Engineer: A cysteine in a zinc-finger loop marks this site, on an LSD1 subclass zinc finger protein from Microbacteriaceae. The binder is an antibody Fv.

Target: MTLFDGNALAGDLADVLGPDATSARLRCAGCGSLGVLGRARTYRTAMGSVARCVDCDSVLVTVVTDGARRWVAMPGVRAALL

Starting design: VH: QVQLVQSGAEVKKPGSSVKVSCKASGGTFRNYLISWVRQAPGQGLEWMGWINLKNGNTNYAQKFQGRVIITADESSNTAYMELNSLKSEDTAVYYCAKLSYFRSPSDIGGSGFSLEIWGQGTMVTVSS VL: DIVLTQTPLSLPVSLGDQASISCRSSQSLVDDFGISSLHWYLQKPGQSPKLLIYKASNRASGVPDRFSGSGSGTDFTLKISRVEAEDLGVYFCSQSDYSNIFTFGAGTKLELK

A model of the two together, with the target as the first chain:
Amino acid sequence: MTLFDGNALAGDLADVLGPDATSARLRCAGCGSLGVLGRARTYRTAMGSVARCVDCDSVLVTVVTDGARRWVAMPGVRAALL
Amino acid sequence: QVQLVQSGAEVKKPGSSVKVSCKASGGTFRNYLISWVRQAPGQGLEWMGWINLKNGNTNYAQKFQGRVIITADESSNTAYMELNSLKSEDTAVYYCAKLSYFRSPSDIGGSGFSLEIWGQGTMVTVSS
Amino acid sequence: DIVLTQTPLSLPVSLGDQASISCRSSQSLVDDFGISSLHWYLQKPGQSPKLLIYKASNRASGVPDRFSGSGSGTDFTLKISRVEAEDLGVYFCSQSDYSNIFTFGAGTKLELK
Repeated sequence: MTLFDGNALAGDLADVLGPDATSARLRCAGCGSLGVLGRARTYRTAMGSVARCVDCDSVLVTVVTDGARRWVAMPGVRAALL
Repeated sequence: QVQLVQSGAEVKKPGSSVKVSCKASGGTFRNYLISWVRQAPGQGLEWMGWINLKNGNTNYAQKFQGRVIITADESSNTAYMELNSLKSEDTAVYYCAKLSYFRSPSDIGGSGFSLEIWGQGTMVTVSS
Repeated sequence: DIVLTQTPLSLPVSLGDQASISCRSSQSLVDDFGISSLHWYLQKPGQSPKLLIYKASNRASGVPDRFSGSGSGTDFTLKISRVEAEDLGVYFCSQSDYSNIFTFGAGTKLELK
């Protein structure tokens, strides 16, 4: 398990949030903070990557792969400002 | 470790308001949320709302929307819970609590937090 | 709205007994990683609740091995392999969502016969 900032998700999220995905500002559902994805606490494991809110540590974005497919979810994002 | 210390017990009349304080001290903050949970005598636990100490954002349980006001003083790391229009059924111990924070690889993907650190509780009695 | 239903509401035991407490959720609690964020607390008389088990099966720091949690999705169980006097009190299950909204079961009182 390795800790990164949210810039580690740039490639994974380009199709969802566009080429400047890590500059997106995300409203955390868990605590209401508005923060830049590139600064989120981001963890990579063999199973996938998780970006967490810097203010409450709640899950913002998950990226999970099952071989040929990539599953992107933003379960802790209430809104994104691009 | 972070500790949560609450203000002392209060006795109130119906129709009045109460404001309970919760001061966070010690340790390093990774999570700025303080939740408020109450427990009527002999009853279960009931979540009331949270506040983000860093920016003042709040979220209230539907049941308390319109009667509860949660505020914070970031400079003193203190949260306040004010409950208005008190009724006898508001007689309860009021707790503040902090969410757990990510510690290990087994926690990496989990969504919901537990309430790991609890204040000592503040008894509020509402009686005529 | 998620409802957590605990059974039994009262569990009389003798010291040394095995005890088993159930918590059922009205909706599945499984997240994207297959983890169910169902937590267990013990509240002893006159004390604040204390976390026992987080995410269905993980013991909190300092919690003895005689406590174990199991289950996933909607059905969860807390077991105590040999009840000791310090285990008496009220047990609550709890869940939270991505907005950090918490719900609690009604509690199970573990008491001496």

Analyst: That cysteine is C56. All structures and outcomes here are predictions, not measurements. Numbering is sequential along each chain; binder residues carry VH or VL, and unlabelled residues are the target's.

Engineer: In CDR-H3, VH I108 packs against Y43 and T45, and its backbone and that of VH G110 hydrogen-bond to R52. Do VH I108P and G110L make the binder stick better?

Analyst: No, predicted binding is worse, and no reliable pose emerges. Proline and leucine both restrict the backbone, so either might disturb the loop's fit.

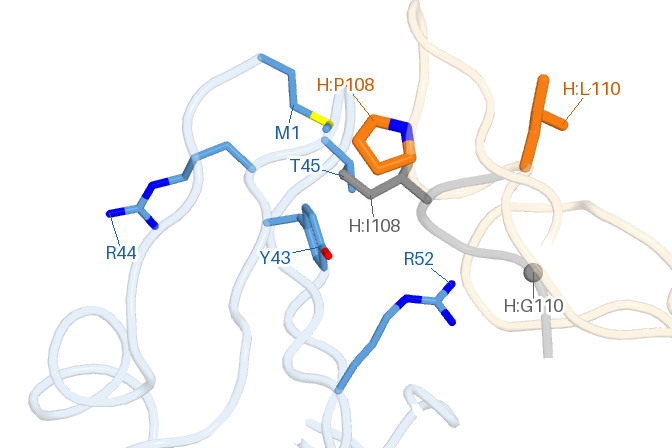
VH I108P and G110L near Y43, T45 and R52, with old side chains gray, new ones orange and target residues blue. Here and below, any dashes link polar atoms that lie close in one sampled model; a bond that most other predictions lack is treated as absent in the text.

Engineer: VH F113, also in CDR-H3, rests on D57 and S58. Tell me what VH F113N does to affinity.

Analyst: It raises predicted affinity, and this variant becomes the current lead. The asparagine hydrogen-bonds to the backbone of C56 and D57; an amide probably suits this polar loop better than a ring.

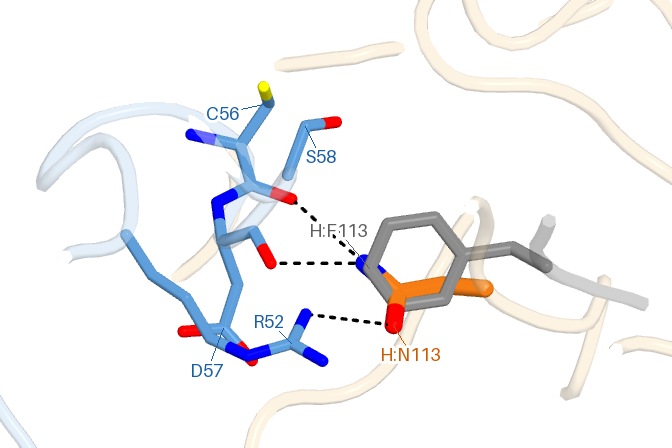
VH F113N beside C56, D57 and S58.

Engineer: VH W50 in CDR-H2 covers G30 and C31. Could VH W50F with N113S, replacing that new asparagine, give a tighter hold?

Analyst: No, the modelled hold is looser, with no dependable pose. Phenylalanine offers less surface and serine less reach, and either could be responsible.

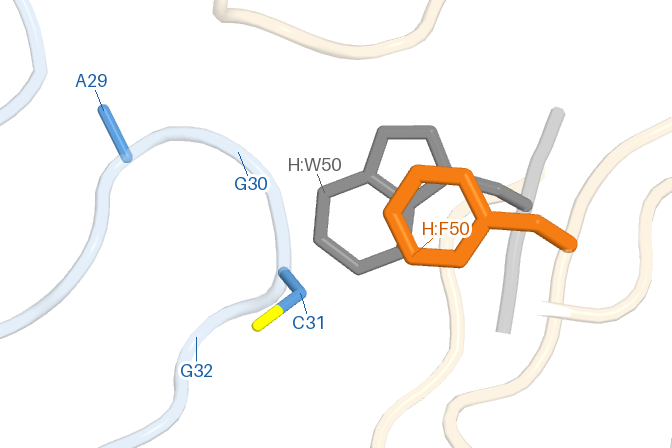
VH W50F near G30 and C31.

Engineer: VH N31 in CDR-H1 packs against C56 and hydrogen-bonds to its backbone, while VL S99 in CDR-L3 grazes A29 and G30. Do VH N31R and VL S99V improve binding?

Analyst: No, predicted binding is far worse, and the pose is uncertain. Arginine may be too long for this spot, though the valine could also contribute.

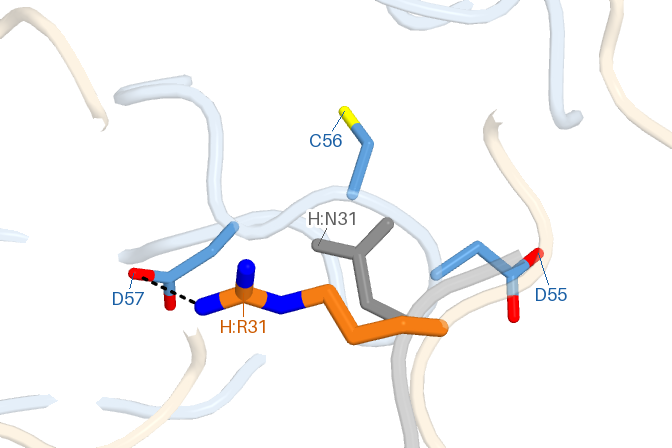
VH N31R near D55, C56 and D57.

Engineer: VH N55 in CDR-H2 hydrogen-bonds to S33. What does VH N55I do to affinity?

Analyst: It leaves predicted affinity about unchanged, so the current lead stays. Isoleucine only brushes C31, G32 and S33, suggesting the hydrogen bond is dispensable.

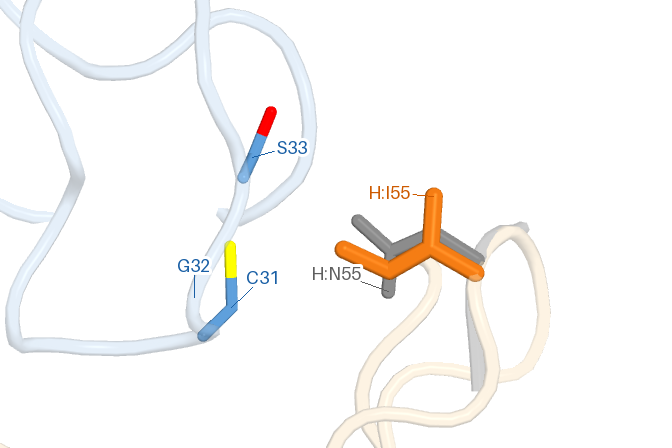
VH N55I beside C31, G32 and S33.

Engineer: VH N57 in CDR-H2 lies on G32 and bonds to its backbone; VH F102 in CDR-H3 has no steady contact in the current lead. Could VH N57F and F102S tighten the hold?

Analyst: Yes, the computed hold is tighter, and both edits carry forward. The ring packs on G32, and the serine's backbone hydrogen-bonds to D57. Glycine leaves a flat surface that may suit a ring, but neither edit is tested alone.

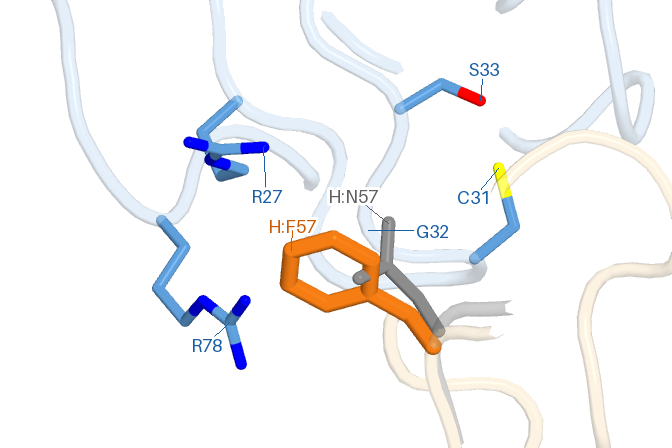
VH N57F near C31, G32 and S33.

Engineer: In CDR-H3, VH Y101 packs against D57, and VH G110 now just grazes V59. Does the binder stick better with VH Y101S and G110L?

Analyst: No, predicted binding is much worse. Leucine reaches T62, but serine hardly meets D57, and VH N113 loses its bond to that residue's backbone. Weaker support around D57 is one plausible cause.

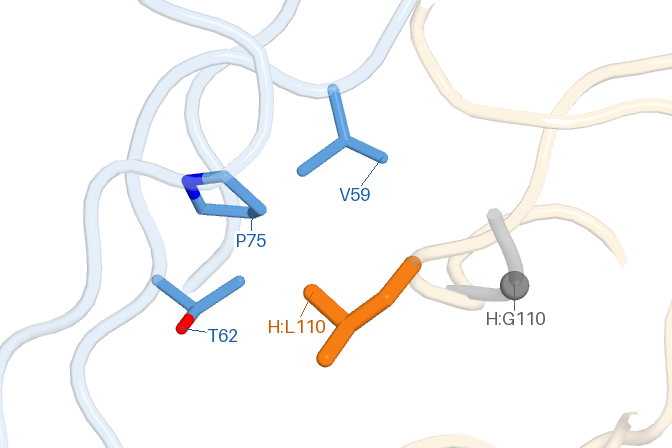
VH G110L near V59, T62 and P75.

Engineer: VH N52 in CDR-H2 packs against C31 and hydrogen-bonds to its backbone and to S33. Tell me how VH N52L affects affinity.

Analyst: It lowers predicted affinity sharply, leaving no trustworthy pose. Leucine is similar in size but its side chain cannot hydrogen-bond, so the amide probably anchors this loop.

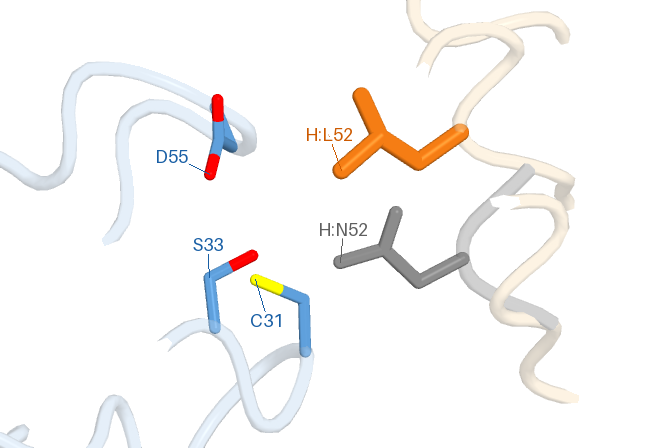
VH N52L near C31, S33 and D55.

Engineer: VH N31 still holds C56, and VH F57 covers G32. Could VH N31S and F57V give a firmer grip?

Analyst: No, the modelled grip is looser. Serine only skims D55 and C56, and valine skims C31 and G32. Both may be too short, though their effects aren't separated.

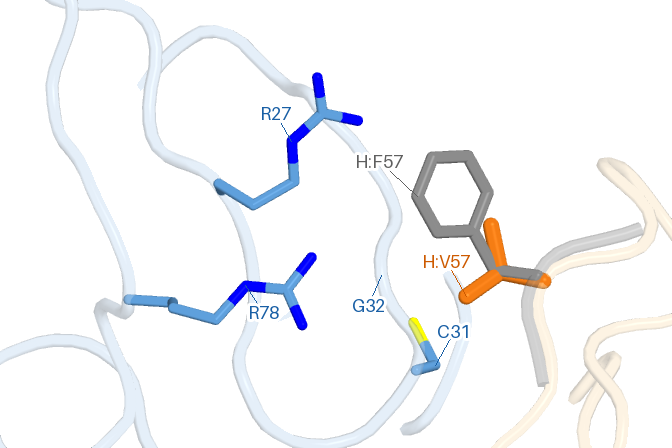
VH F57V near C31 and G32.

Engineer: VH I108 now packs against M1, Y43, T45 and V50, its backbone bonded to R52. Does VH I108D help binding?

Analyst: No, predicted binding is far worse. Aspartate keeps only M1 and T45. This largely hydrophobic patch likely disfavors a charge, even with R52 nearby.

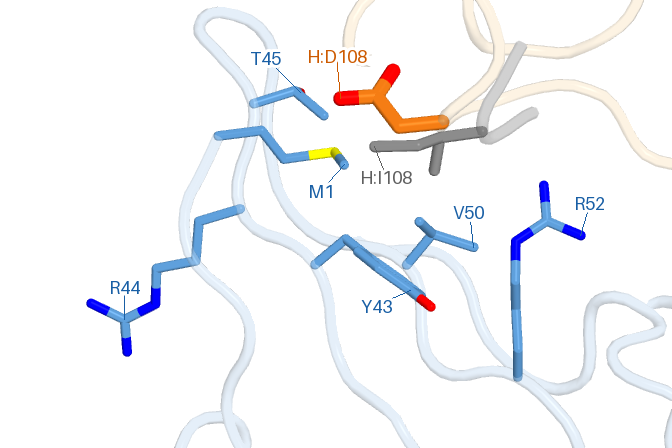
VH I108D among M1, Y43, T45, V50 and R52.

Engineer: VH Y101 sits against D57, and VH G109 lightly touches R52. What do VH Y101E and G109A do to affinity?

Analyst: They lower predicted affinity. Alanine still just touches R52, while glutamate finds no steady partner. As with serine here, losing the ring may matter, and D57 could also repel the acid.

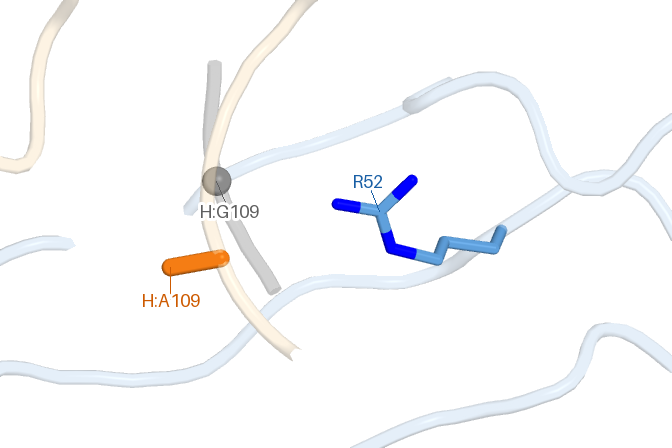
VH G109A beside R52.

Engineer: VH S102 bonds to D57 through its backbone. Could VH S102D tighten the hold?

Analyst: No, a looser hold is predicted. Aspartate makes no lasting contact, perhaps because the like charge of D57 pushes it away.

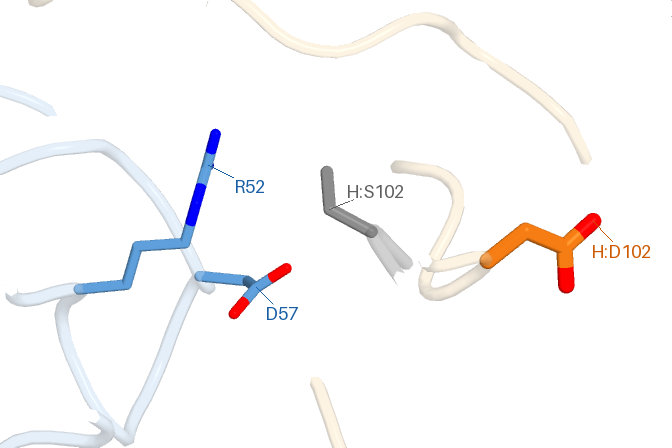
VH S102D near R52 and D57.

Engineer: VH G110 has only its glancing contact with V59. Does VH G110Y make the binder stick better?

Analyst: No, computed binding is worse. Tyrosine packs against V59 and P75, but VH I108 loses M1, Y43 and its bond to R52. Bulk here seems to displace the loop, which also fits both leucine variants.

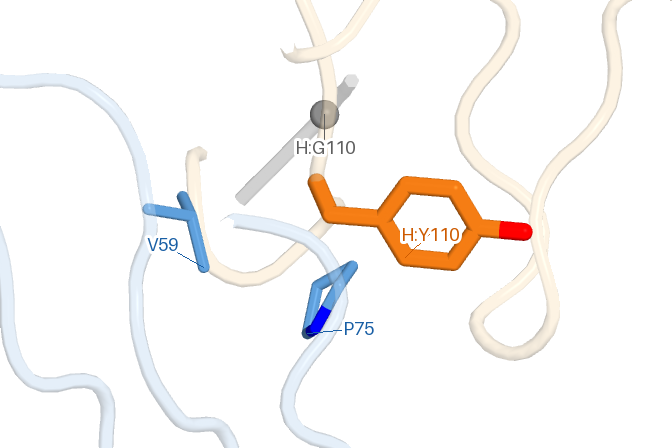
VH G110Y beside V59 and P75.

Engineer: In CDR-L3, VL Y98 packs against V59, P75 and G76 and shares a backbone hydrogen bond with G30; VL S99 grazes A29 and G30. Tell me what VL Y98Q and S99N do to affinity.

Analyst: They reduce predicted affinity. Glutamine keeps G30, P75 and G76 and adds hydrogen bonds to S58 and the P75 backbone, but loses V59. Asparagine remains peripheral. The new bonds may not repay the lost ring.

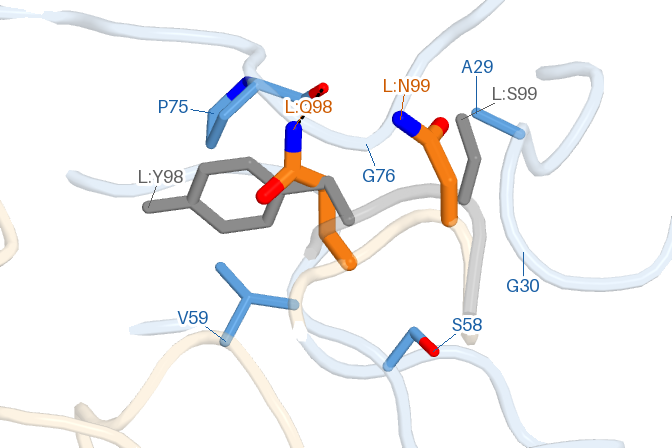
VL Y98Q and S99N near G30, S58, V59 and P75.

Engineer: VH Y32 in CDR-H1 packs against D55, with a backbone-to-backbone hydrogen bond. VL D32 in CDR-L1 brushes M47 and V64. Could VH Y32V and VL D32N give a tighter hold?

Analyst: Yes, the predicted hold is tighter, and this becomes the current lead. Valine keeps both D55 contacts and adds C31; asparagine skims T62, V64 and A73. A compact fit or one less charge beside nonpolar residues could explain it.

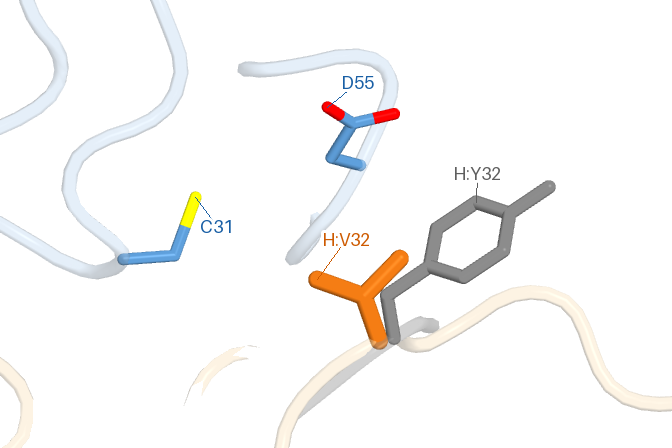
VH Y32V beside C31 and D55.

Engineer: VH N31 still bonds to C56, and VL V30 in CDR-L1 has no steady contact. Do VH N31S and VL V30D improve binding?

Analyst: No, predicted binding stays roughly where it was, and the current lead stands. Serine again only skims D55 and C56, and aspartate finds no partner. The C56 bond thus looks optional here, hinting that VH F57V mattered in the earlier pair.

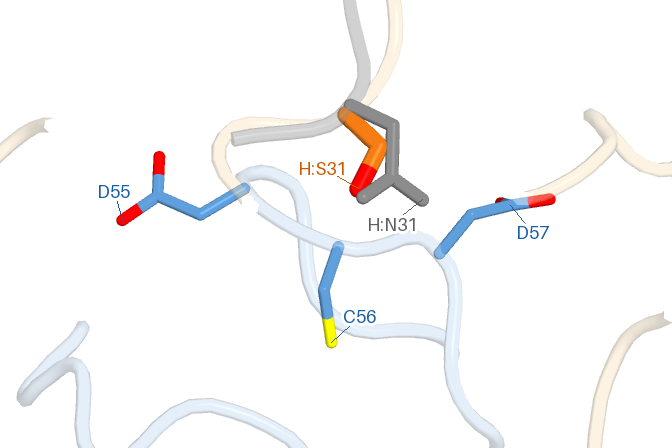
VH N31S near D55, C56 and D57.

Engineer: VH L33 in CDR-H1 packs against C31 and C56, and VL Y98 retains its contacts. What do VH L33I and VL Y98F do to affinity?

Analyst: They lower predicted affinity greatly. Isoleucine keeps both cysteines and phenylalanine keeps V59 and P75, but G76 and the G30 bond are lost, and VH V32 leaves D55. Altered branching or the missing hydroxyl may shift the pose; the contacts don't say which.

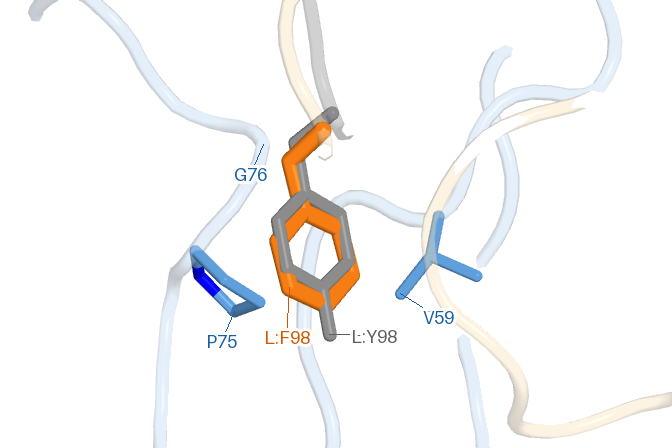
VL Y98F near V59, P75 and G76.

Engineer: Which design comes out best overall?

Analyst: The one combining VH Y32V, N57F, F102S and F113N with VL D32N. It is predicted to bind far better than the start, with moderate confidence in its interface.

Final design: VH: QVQLVQSGAEVKKPGSSVKVSCKASGGTFRNVLISWVRQAPGQGLEWMGWINLKNGFTNYAQKFQGRVIITADESSNTAYMELNSLKSEDTAVYYCAKLSYSRSPSDIGGSGNSLEIWGQGTMVTVSS VL: DIVLTQTPLSLPVSLGDQASISCRSSQSLVDNFGISSLHWYLQKPGQSPKLLIYKASNRASGVPDRFSGSGSGTDFTLKISRVEAEDLGVYFCSQSDYSNIFTFGAGTKLELK

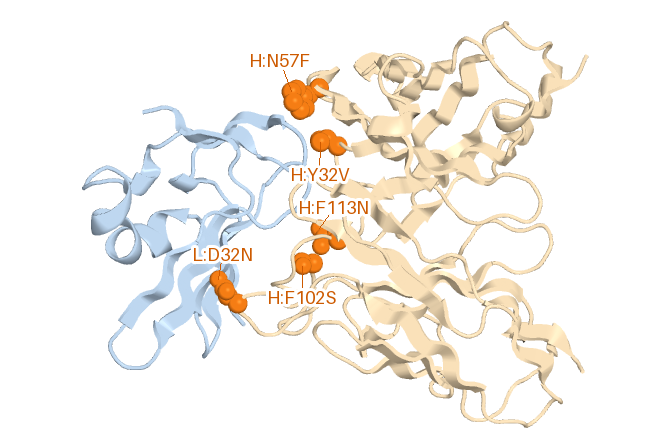
The final complex, with the target pale blue, the binder pale orange and side chains that differ from the start as orange spheres.

Engineer: What does this target want from a binder?

Analyst: The predictions favor small amides facing the backbone of the cysteine loops: VH N52 at C31 and VH N113 at D57. They favor hydrophobic VH I108 against M1, Y43 and V50, flexible VH G110 nearby, and uncharged VH S102 beside D57.

With less certainty, since the evidence comes from paired edits, they favor rings at VH W50, VH F57, VH Y101 and VL Y98, and aliphatic VH V32 and L33 against the cysteines. VL F33 covers the patch around V50 and V64, though no variant tests it.

They disfavor acids at VH 102 or 108, bulk at VH 110 and leucine at VH 52. VH 55 tolerates isoleucine, and VH 31 can accept serine. New contacts are not expected to help much when they cost the loops their existing fit.